# Editing a minibinder against the methyltransferase RlmB

The target is 23S rRNA (guanosine-2'-O-)-methyltransferase RlmB from Gammaproteobacteria.

Target sequence: MTDQVYGLHALEPLLAKHPEQIFQVVFCEGRLNARQQALLDLAMQLGVRVQRAPKKVFDQLAGVHQGVYADVAAQAAYTEADLLDWVAKTTDPLLVFLDEVQDPHNLGAILRTADATGVTAVVVPKNNAVGLNATVRKVASGGAESVPLVVVTNLVRTMEQLQQQGVWFTGLAGETEQTLYQADLTGPVAIVLGAEGKGLRPLTRKACDYLVAIPMQGQVSSLNVSVAAGVTLYEAVRQRQLK

Starting binder sequence: DEEDEKFERHERAMLQLLRRLEAQLRDAERSGASGARIEALRIMVANMRRNLRIFRRRVRRRRQ

The predicted pose of the binder on its target:
Amino acid sequence: MTDQVYGLHALEPLLAKHPEQIFQVVFCEGRLNARQQALLDLAMQLGVRVQRAPKKVFDQLAGVHQGVYADVAAQAAYTEADLLDWVAKTTDPLLVFLDEVQDPHNLGAILRTADATGVTAVVVPKNNAVGLNATVRKVASGGAESVPLVVVTNLVRTMEQLQQQGVWFTGLAGETEQTLYQADLTGPVAIVLGAEGKGLRPLTRKACDYLVAIPMQGQVSSLNVSVAAGVTLYEAVRQRQLK
Amino acid sequence: DEEDEKFERHERAMLQLLRRLEAQLRDAERSGASGARIEALRIMVANMRRNLRIFRRRVRRRRQ
Repeated sequence: MTDQVYGLHALEPLLAKHPEQIFQVVFCEGRLNARQQALLDLAMQLGVRVQRAPKKVFDQLAGVHQGVYADVAAQAAYTEADLLDWVAKTTDPLLVFLDEVQDPHNLGAILRTADATGVTAVVVPKNNAVGLNATVRKVASGGAESVPLVVVTNLVRTMEQLQQQGVWFTGLAGETEQTLYQADLTGPVAIVLGAEGKGLRPLTRKACDYLVAIPMQGQVSSLNVSVAAGVTLYEAVRQRQLK
Repeated sequence: DEEDEKFERHERAMLQLLRRLEAQLRDAERSGASGARIEALRIMVANMRRNLRIFRRRVRRRRQ
């Protein structure tokens, strides 16, 4: 089974870091610009198959393709077993759990921020979550290739498994009196973010070890989930840098 | 209460995992397993010991 990755913005880091995952890179017929030509040259240097296709093929692609796409191995999403192994081997892992994030723009932004803040992995449930697609890769700006996205069958079960390894689960819930700034975000920690409007599902909320709110000063009662992730992850960075 | 029982259950599970990892490390060292496997087990044991210490501190602070 194969997936397609579109555009220079996703293909440049993918080709540089994981050429072995690429079956072929396909360029639109016609003159290539300098950036496209550089990508073609790199693909040939690395032994990746290069093809050309007519414009009508590209007109049918979703999103911004920039005249190039690649057929890649359908990357099996990283599994719960992979996650448990990485956590066991990582000192003070920082994880992000997303409970029903539906918008690929939010997932992409979260992956970008996760890369910037040193997150070990981002975990999503198999059902009711957007996967890694062209839009997510575009918005993540290379972060999707550096931060593992783990798809799990049962989010709460995975939380329980990691709790057995000592990971402390801190959930964001706007109705709690505890603030983000009271949370201990050092050591092995996962932050848990819910769907916009709905928040955390009841069982996910119950599985958290600690619940916090980002303080709100105005009329708005909640933040966009990617903004909440950013605020929370950078508070974790701040705490971890203070040692 | 129910929260205390949850934390006690997690601590027991962490201790059991630590003991299994320690046993795996001893067996790997005794049997002459690969250096990479032994190193991985040493990292996992060290992390688990640290994680348990941090967990106990977190639970104590919550109980006050």

All structures and binding outcomes here are computed predictions rather than measurements.

## Trial 1: Glu8 to Asp

Say we engineer Glu8 to Asp into the binder. Is the prediction a gain, a loss, or no real change in binding?

Result: No real change. Neither acidic side chain makes a lasting target contact from this position in helix 1, so shortening it probably matters little. The starting design remains the parent, the best design so far and the base for the next edit.

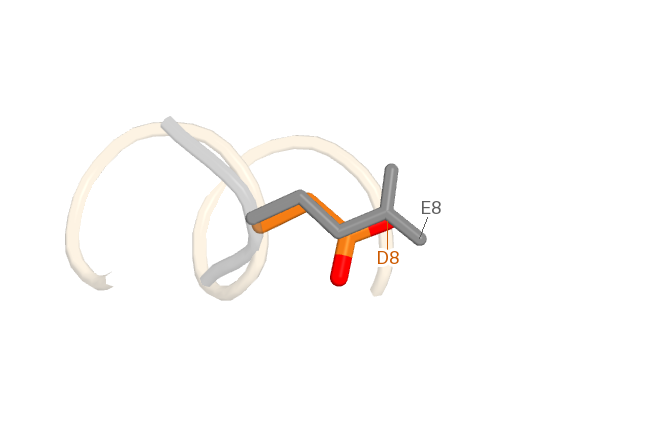
Glu8 to Asp, with the old side chain gray and the new one orange; target residues, blue in close-ups, are too distant to appear. In every panel, a dashed line is a polar contact in that particular model; some don't hold up in repeat predictions, and the text doesn't count them.

## Trial 2: Phe55 to His

How does Phe55 to His rate for predicted binding?

Result: Beneficial, most likely. Phe55, in helix 2, rests against target Trp168, whereas histidine finds no steady partner, so local contacts do not explain the gain. It may come from helix 1, where binder Lys6 forms a salt bridge with target Asp209, and binder Arg9 and His10 engage target Glu160. Some contacts lapse, including binder Arg58's salt bridge to target Asp184. His55 is carried forward.

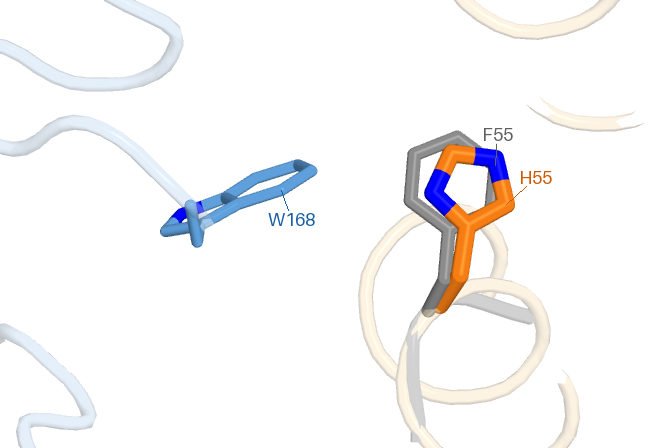
Phe55 to His beside target Trp168.

## Trial 3: Met14 to Thr and Arg58 to Tyr

Does combining Met14 to Thr with Arg58 to Tyr raise predicted binding?

Result: It doesn't; it lowers it sharply. Met14, in helix 1, lies along target Gln164, Gln165 and Gly166, while Arg58, in helix 2, hydrogen-bonds to the target's loop backbone. The binder shifts, bringing Thr14 to target Trp168 and Tyr58 to target Gln178 and Tyr210. A rigid ring probably cannot replace arginine's hydrogen bonds, though either edit could be responsible.

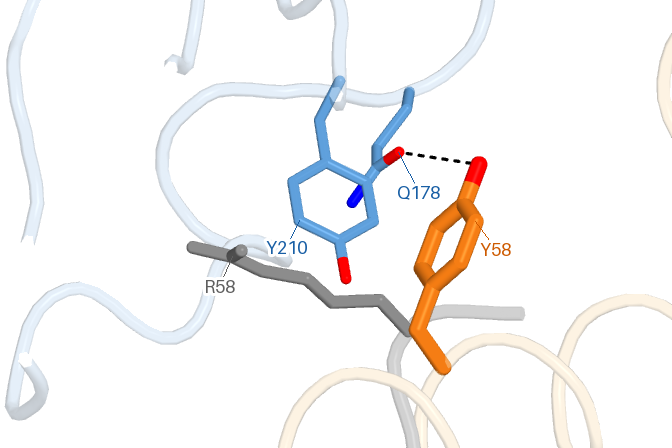
Arg58 to Tyr with target Gln178 and Tyr210, the parent overlaid on the variant's pose.

## Trial 4: Met48 to Ala and Arg58 to Lys

Do Met48 to Ala and Arg58 to Lys cost us anything in predicted binding?

Result: No, the pair gains binding. In helix 2, Ala48 gives up methionine's contact with target Gln165. Lys58 keeps arginine's positive charge, its contact with target Trp168 and its bond to the Thr186 backbone, while trading backbone bonds at Gly166 and Pro188 for Asp184. Binder His55 now hydrogen-bonds to target Trp168, suggesting a better-seated helix. Neither edit can be credited alone, and both join His55 in the parent.

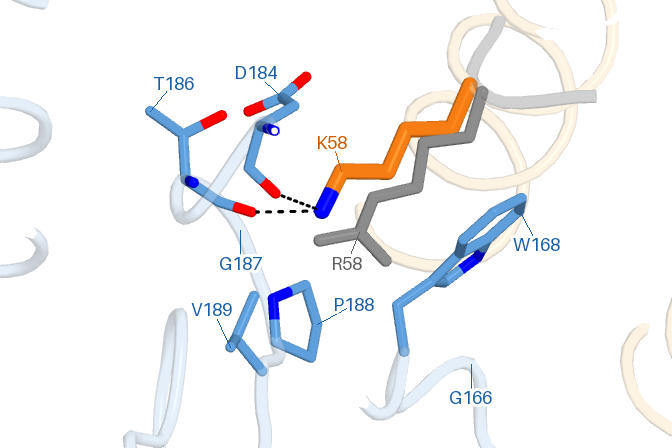
Arg58 to Lys among target Gly166, Trp168, Asp184, Thr186 and Pro188.

## Trial 5: Met14 to Phe and Lys58 to Phe

What happens to predicted binding if we go with Met14 to Phe and Lys58 to Phe?

Result: Binding gets much weaker, and no reliable bound arrangement emerges. Phenylalanine cannot supply Lys58's hydrogen bonds to the backbone of target Asp184 and Thr186. A stiff ring may also fit poorly where flexible Met14 meets target Gly166. The parent stays.

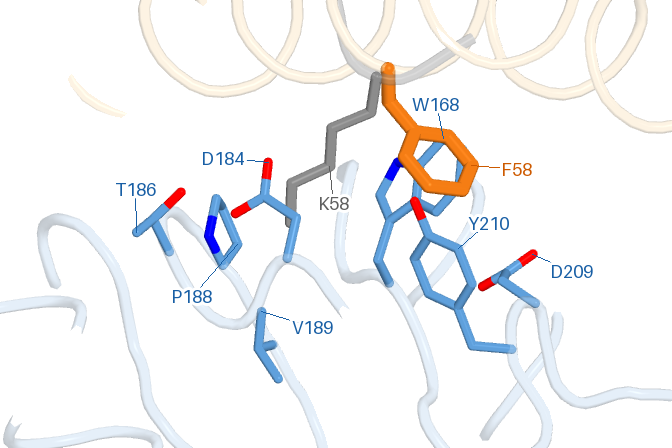
Lys58 to Phe overlaid on the parent's pose, near target Trp168, Asp184 and Thr186.

## Trial 6: His10 to Leu and Arg62 to Phe

Is the variant with His10 to Leu and Arg62 to Phe a gain, a loss, or neutral for modelled binding?

Result: Loss. In helix 1, Leu10 touches target Gln163 and Gln164 but lacks histidine's hydrogen bond to Glu160. Near the end of helix 2, Phe62 leans on target Tyr210, replacing arginine's bond to the Asp209 backbone. Binder Arg9 also loses its salt bridge. Nonpolar contact seems a poor substitute for these polar links, and both edits are dropped.

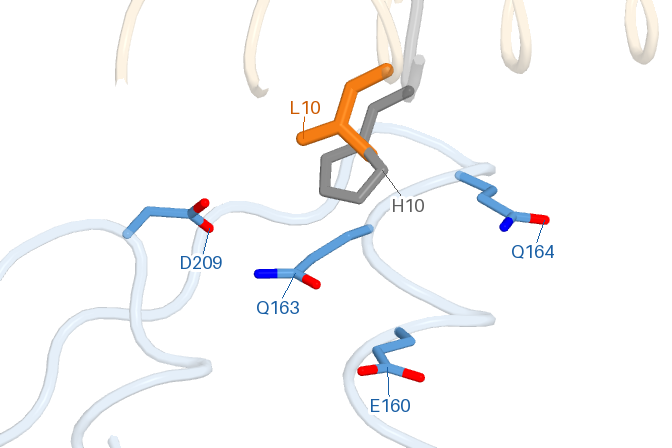
His10 to Leu with target Glu160, Gln163, Gln164 and Asp209.

## Trial 7: Asn47 to Gln and Asn51 to Lys

Say we build in Asn47 to Gln and Asn51 to Lys. Should we expect a gain, a loss, or no real change in binding?

Result: A large predicted loss, with the binder's placement uncertain. In the parent's helix 2, Asn47 hydrogen-bonds to target Thr91 and the backbone of Ala88 and Thr90, while Asn51 bonds to the backbone of target Gln165. Longer side chains may overshoot these close partners, though the two effects cannot be separated.

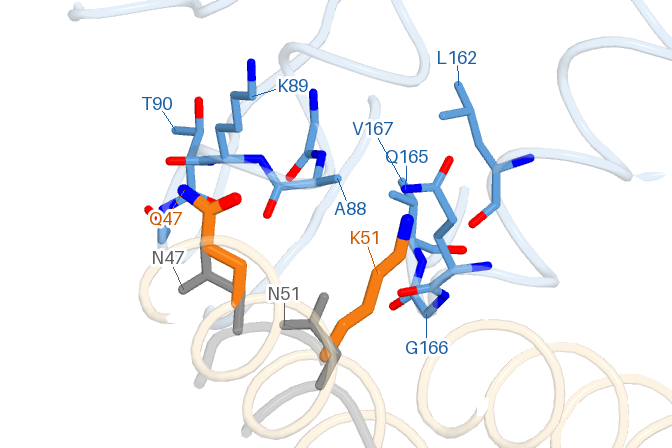
Asn47 to Gln and Asn51 to Lys overlaid on the parent's pose, near target Ala88, Thr90, Thr91 and Gln165.

## Trial 8: Lys6 to Ile and Asn51 to Gly

How do Lys6 to Ile and Asn51 to Gly rate for predicted binding?

Result: Very harmful, most likely. No dependable complex is modelled. Isoleucine cannot form Lys6's salt bridge to target Asp209. Glycine removes the side chain that meets target Gln165 and Pro188, and it tends to loosen helices. Either edit could account for the drop.

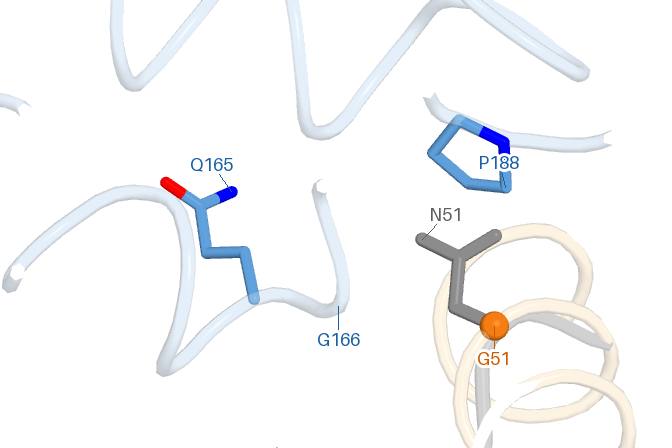
Asn51 to Gly overlaid on the parent's pose, near target Gln165, Gly166 and Pro188.

## Trial 9: Leu17 to Glu and Ile54 to Tyr

Does pairing Leu17 to Glu with Ile54 to Tyr raise computed binding?

Result: It doesn't; binding is about flat. In helix 1, Glu17 loses leucine's contact with target Gln165. In helix 2, Tyr54 covers target Gly187 and Pro188 as isoleucine does, and extends to Thr186. The effects may cancel, or both may be small. The parent is unchanged.

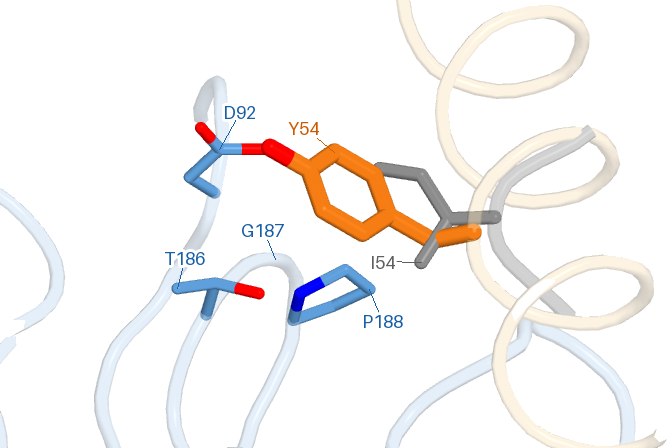
Ile54 to Tyr with target Asp92, Thr186, Gly187 and Pro188.

## Trial 10: Arg9 to Glu and Lys58 to Glu

Do Arg9 to Glu and Lys58 to Glu cost us anything in predicted binding?

Result: Yes, a great deal, and the binder has no convincing placement. In the parent, Arg9 pairs with target Glu160 and Lys58 lies against target Asp184. Reversing both charges would set acid beside acid on each helix, so repulsion is a plausible cause.

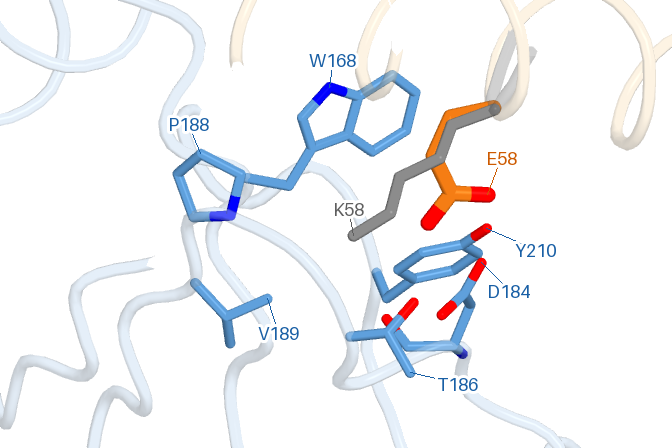
Lys58 to Glu overlaid on the parent's pose, near target Trp168, Asp184 and Thr186.

## Trial 11: Met14 to Gln

What happens to modelled binding if we go with Met14 to Gln?

Result: Nothing really; it is roughly unchanged. Glutamine stays against target Gln165 and Gly166 while losing Gln164. Its length and flexibility resemble methionine's, which may matter more than oiliness on this polar surface. The parent keeps Met14.

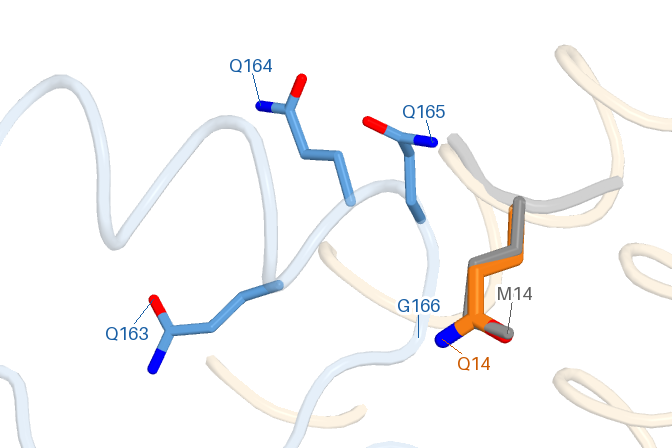
Met14 to Gln beside target Gln163, Gln164, Gln165 and Gly166.

## Trial 12: Asn51 to Thr

Would you label Asn51 to Thr a gain, a loss, or neutral for predicted binding?

Result: Loss. Threonine touches target Gly166 and Pro188 but lacks asparagine's hydrogen bond to the Gln165 backbone. Binder Met14 and Leu17 lose contact with target Gln164 and Gln165, respectively, and binder Asn47 switches a backbone bond from target Thr90 to Lys89. These changes do not establish a cause. Asn51 stays.

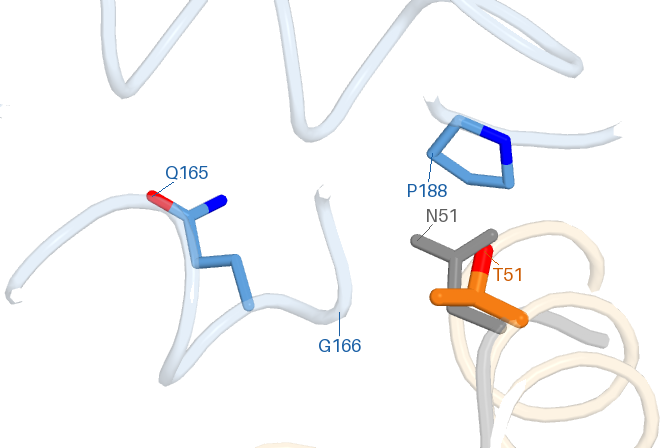
Asn51 to Thr with target Gln165, Gly166 and Pro188.

## Trial 13: Phe7 to Tyr and Asn51 to Ser

Say we introduce Phe7 to Tyr and Asn51 to Ser. Gain, loss, or no real change in predicted binding?

Result: No real change. In helix 1, Tyr7 preserves the ring contact with target Trp168 and adds a hydrogen bond to Asp209. Ser51 loses asparagine's hydrogen bond and only grazes target Gln165 and Pro188. Tyrosine may compensate for serine, or each may simply be tolerated. Neither is kept.

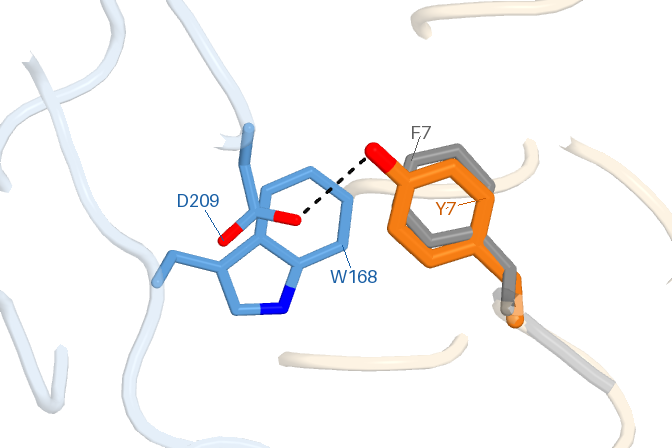
Phe7 to Tyr beside target Trp168 and Asp209.

## Trial 14: Leu17 to Thr and Asn47 to Thr

How do Leu17 to Thr and Asn47 to Thr rate for computed binding?

Result: Very harmful, most likely, leaving no trustworthy bound structure. Threonine probably cannot reproduce Asn47's hydrogen bonds to target Ala88, Thr90 and Thr91. Trial 9 loses binder Leu17's contact with target Gln165 at no net cost, so suspicion falls on position 47, although that edit is not isolated.

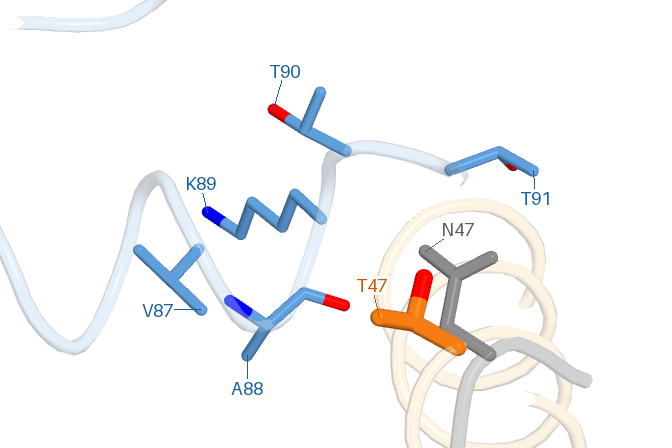
Asn47 to Thr overlaid on the parent's pose, near target Ala88, Lys89, Thr90 and Thr91.

## Trial 15: Ile43 to His

Does Ile43 to His raise predicted binding?

Result: It doesn't; binding is essentially level. Like isoleucine, histidine at this helix 2 position lies against target Lys89, and it adds a hydrogen bond to that residue's backbone. The new bond may only repay the cost of displacing water. Ile43 stays.

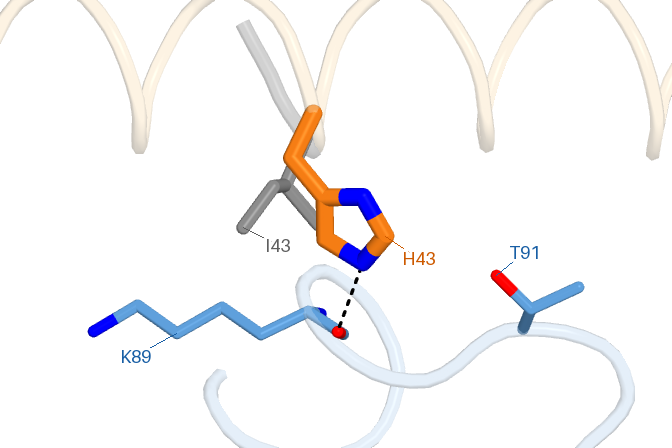
Ile43 to His beside target Lys89 and Thr91.

## Trial 16: Lys6 to Tyr and Val59 to Phe

Do Lys6 to Tyr and Val59 to Phe cost us anything in modelled binding?

Result: Yes, the loss is large, and the binder cannot be placed reliably. Tyrosine removes the charge that pairs Lys6 with target Asp209. In helix 2, Val59 already touches target Trp168, so a bulkier ring may crowd it. Either or both could be responsible.

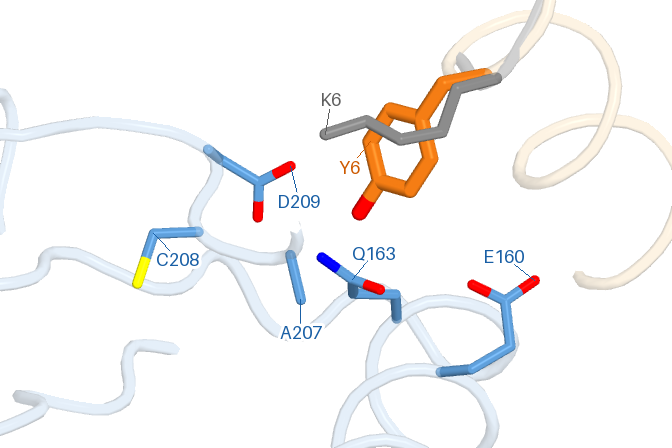
Lys6 to Tyr overlaid on the parent's pose, near target Glu160, Cys208 and Asp209.

## Trial 17: Ile54 to Asp

What happens to predicted binding if we choose Ile54 to Asp?

Result: Binding gets far weaker, with no credible docked arrangement. Ile54 covers target Gly187 and Pro188. Aspartate offers little nonpolar surface and would put a charge against the proline ring, near target Asp92. Since tyrosine is tolerated in trial 9, this position probably needs a side chain that can cover the loop with nonpolar atoms.

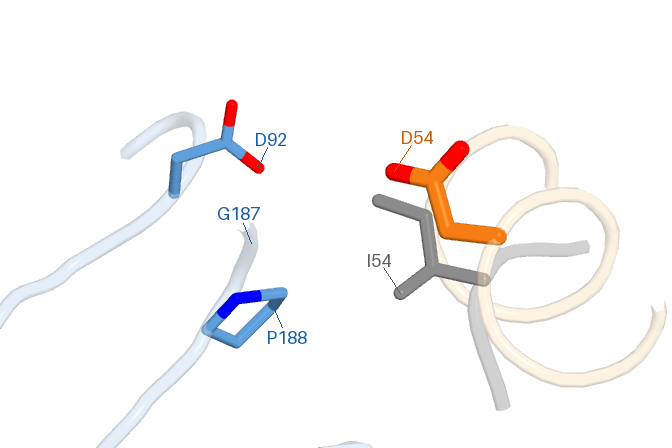
Ile54 to Asp overlaid on the parent's pose, near target Asp92, Gly187 and Pro188.

## Trial 18: Asn51 to Val

Is the Asn51 to Val variant a gain, a loss, or neutral for predicted binding?

Result: Neutral. Valine sits against target Gly166 and Pro188 without bonding to the Gln165 backbone, so asparagine's hydrogen bond appears dispensable. Similarly shaped threonine makes the same contacts yet fares worse. The contacts do not explain this, though burying an unpaired hydroxyl might. The parent keeps Asn51.

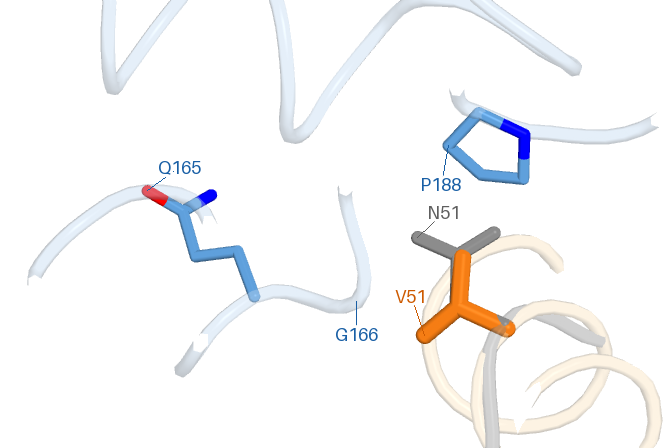
Asn51 to Val with target Gln165, Gly166 and Pro188.

## The final design and what the target wants

The best design comes from trial 4 and carries Phe55 to His, Met48 to Ala and Arg58 to Lys. It is predicted to bind far better than the start, with a confidently modelled interface.

Final binder sequence: DEEDEKFERHERAMLQLLRRLEAQLRDAERSGASGARIEALRIMVANARRNLRIHRRKVRRRRQ

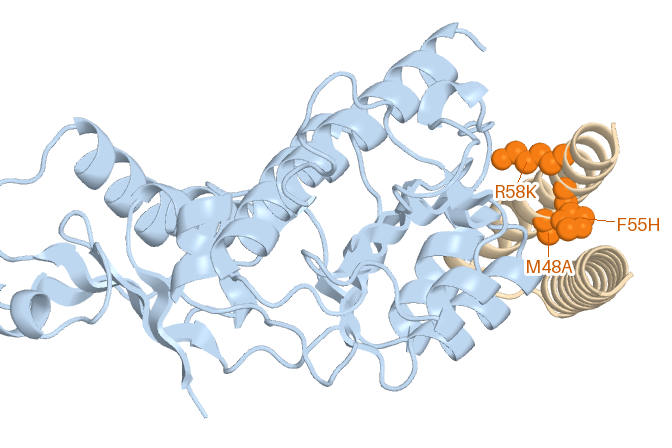
The final complex, with the target pale blue, the binder pale orange and the edited side chains His55, Ala48 and Lys58 as orange spheres.

The predictions favor positive side chains facing the target's acids: binder Lys6 at Asp209, Arg9 at Glu160, Arg50 at Asp92, and Arg57 and Lys58 at Asp184. They also favor hydrogen-bonding groups of suitable reach, with binder Asn47 and Lys58 meeting the target's backbone and His10 meeting target Glu160. The support comes largely from paired edits, so individual contributions remain uncertain.

For packing, the favored design surrounds target Trp168 with binder Phe7, His55, Lys58 and Val59, histidine being preferred to phenylalanine at 55. Binder position 54 appears to need nonpolar surface over target Pro188, and position 14 suits a flexible chain such as methionine or glutamine. Position 51 accepts asparagine or valine more readily than threonine.

The predictions argue against aspartate at binder position 54, acids at 9 and 58 together, and the tested pairs that replace Lys6 or Asn47, put a ring at 58, or make 10 and 62 nonpolar. An added hydrogen bond, as at position 43, does not by itself ensure better predicted binding.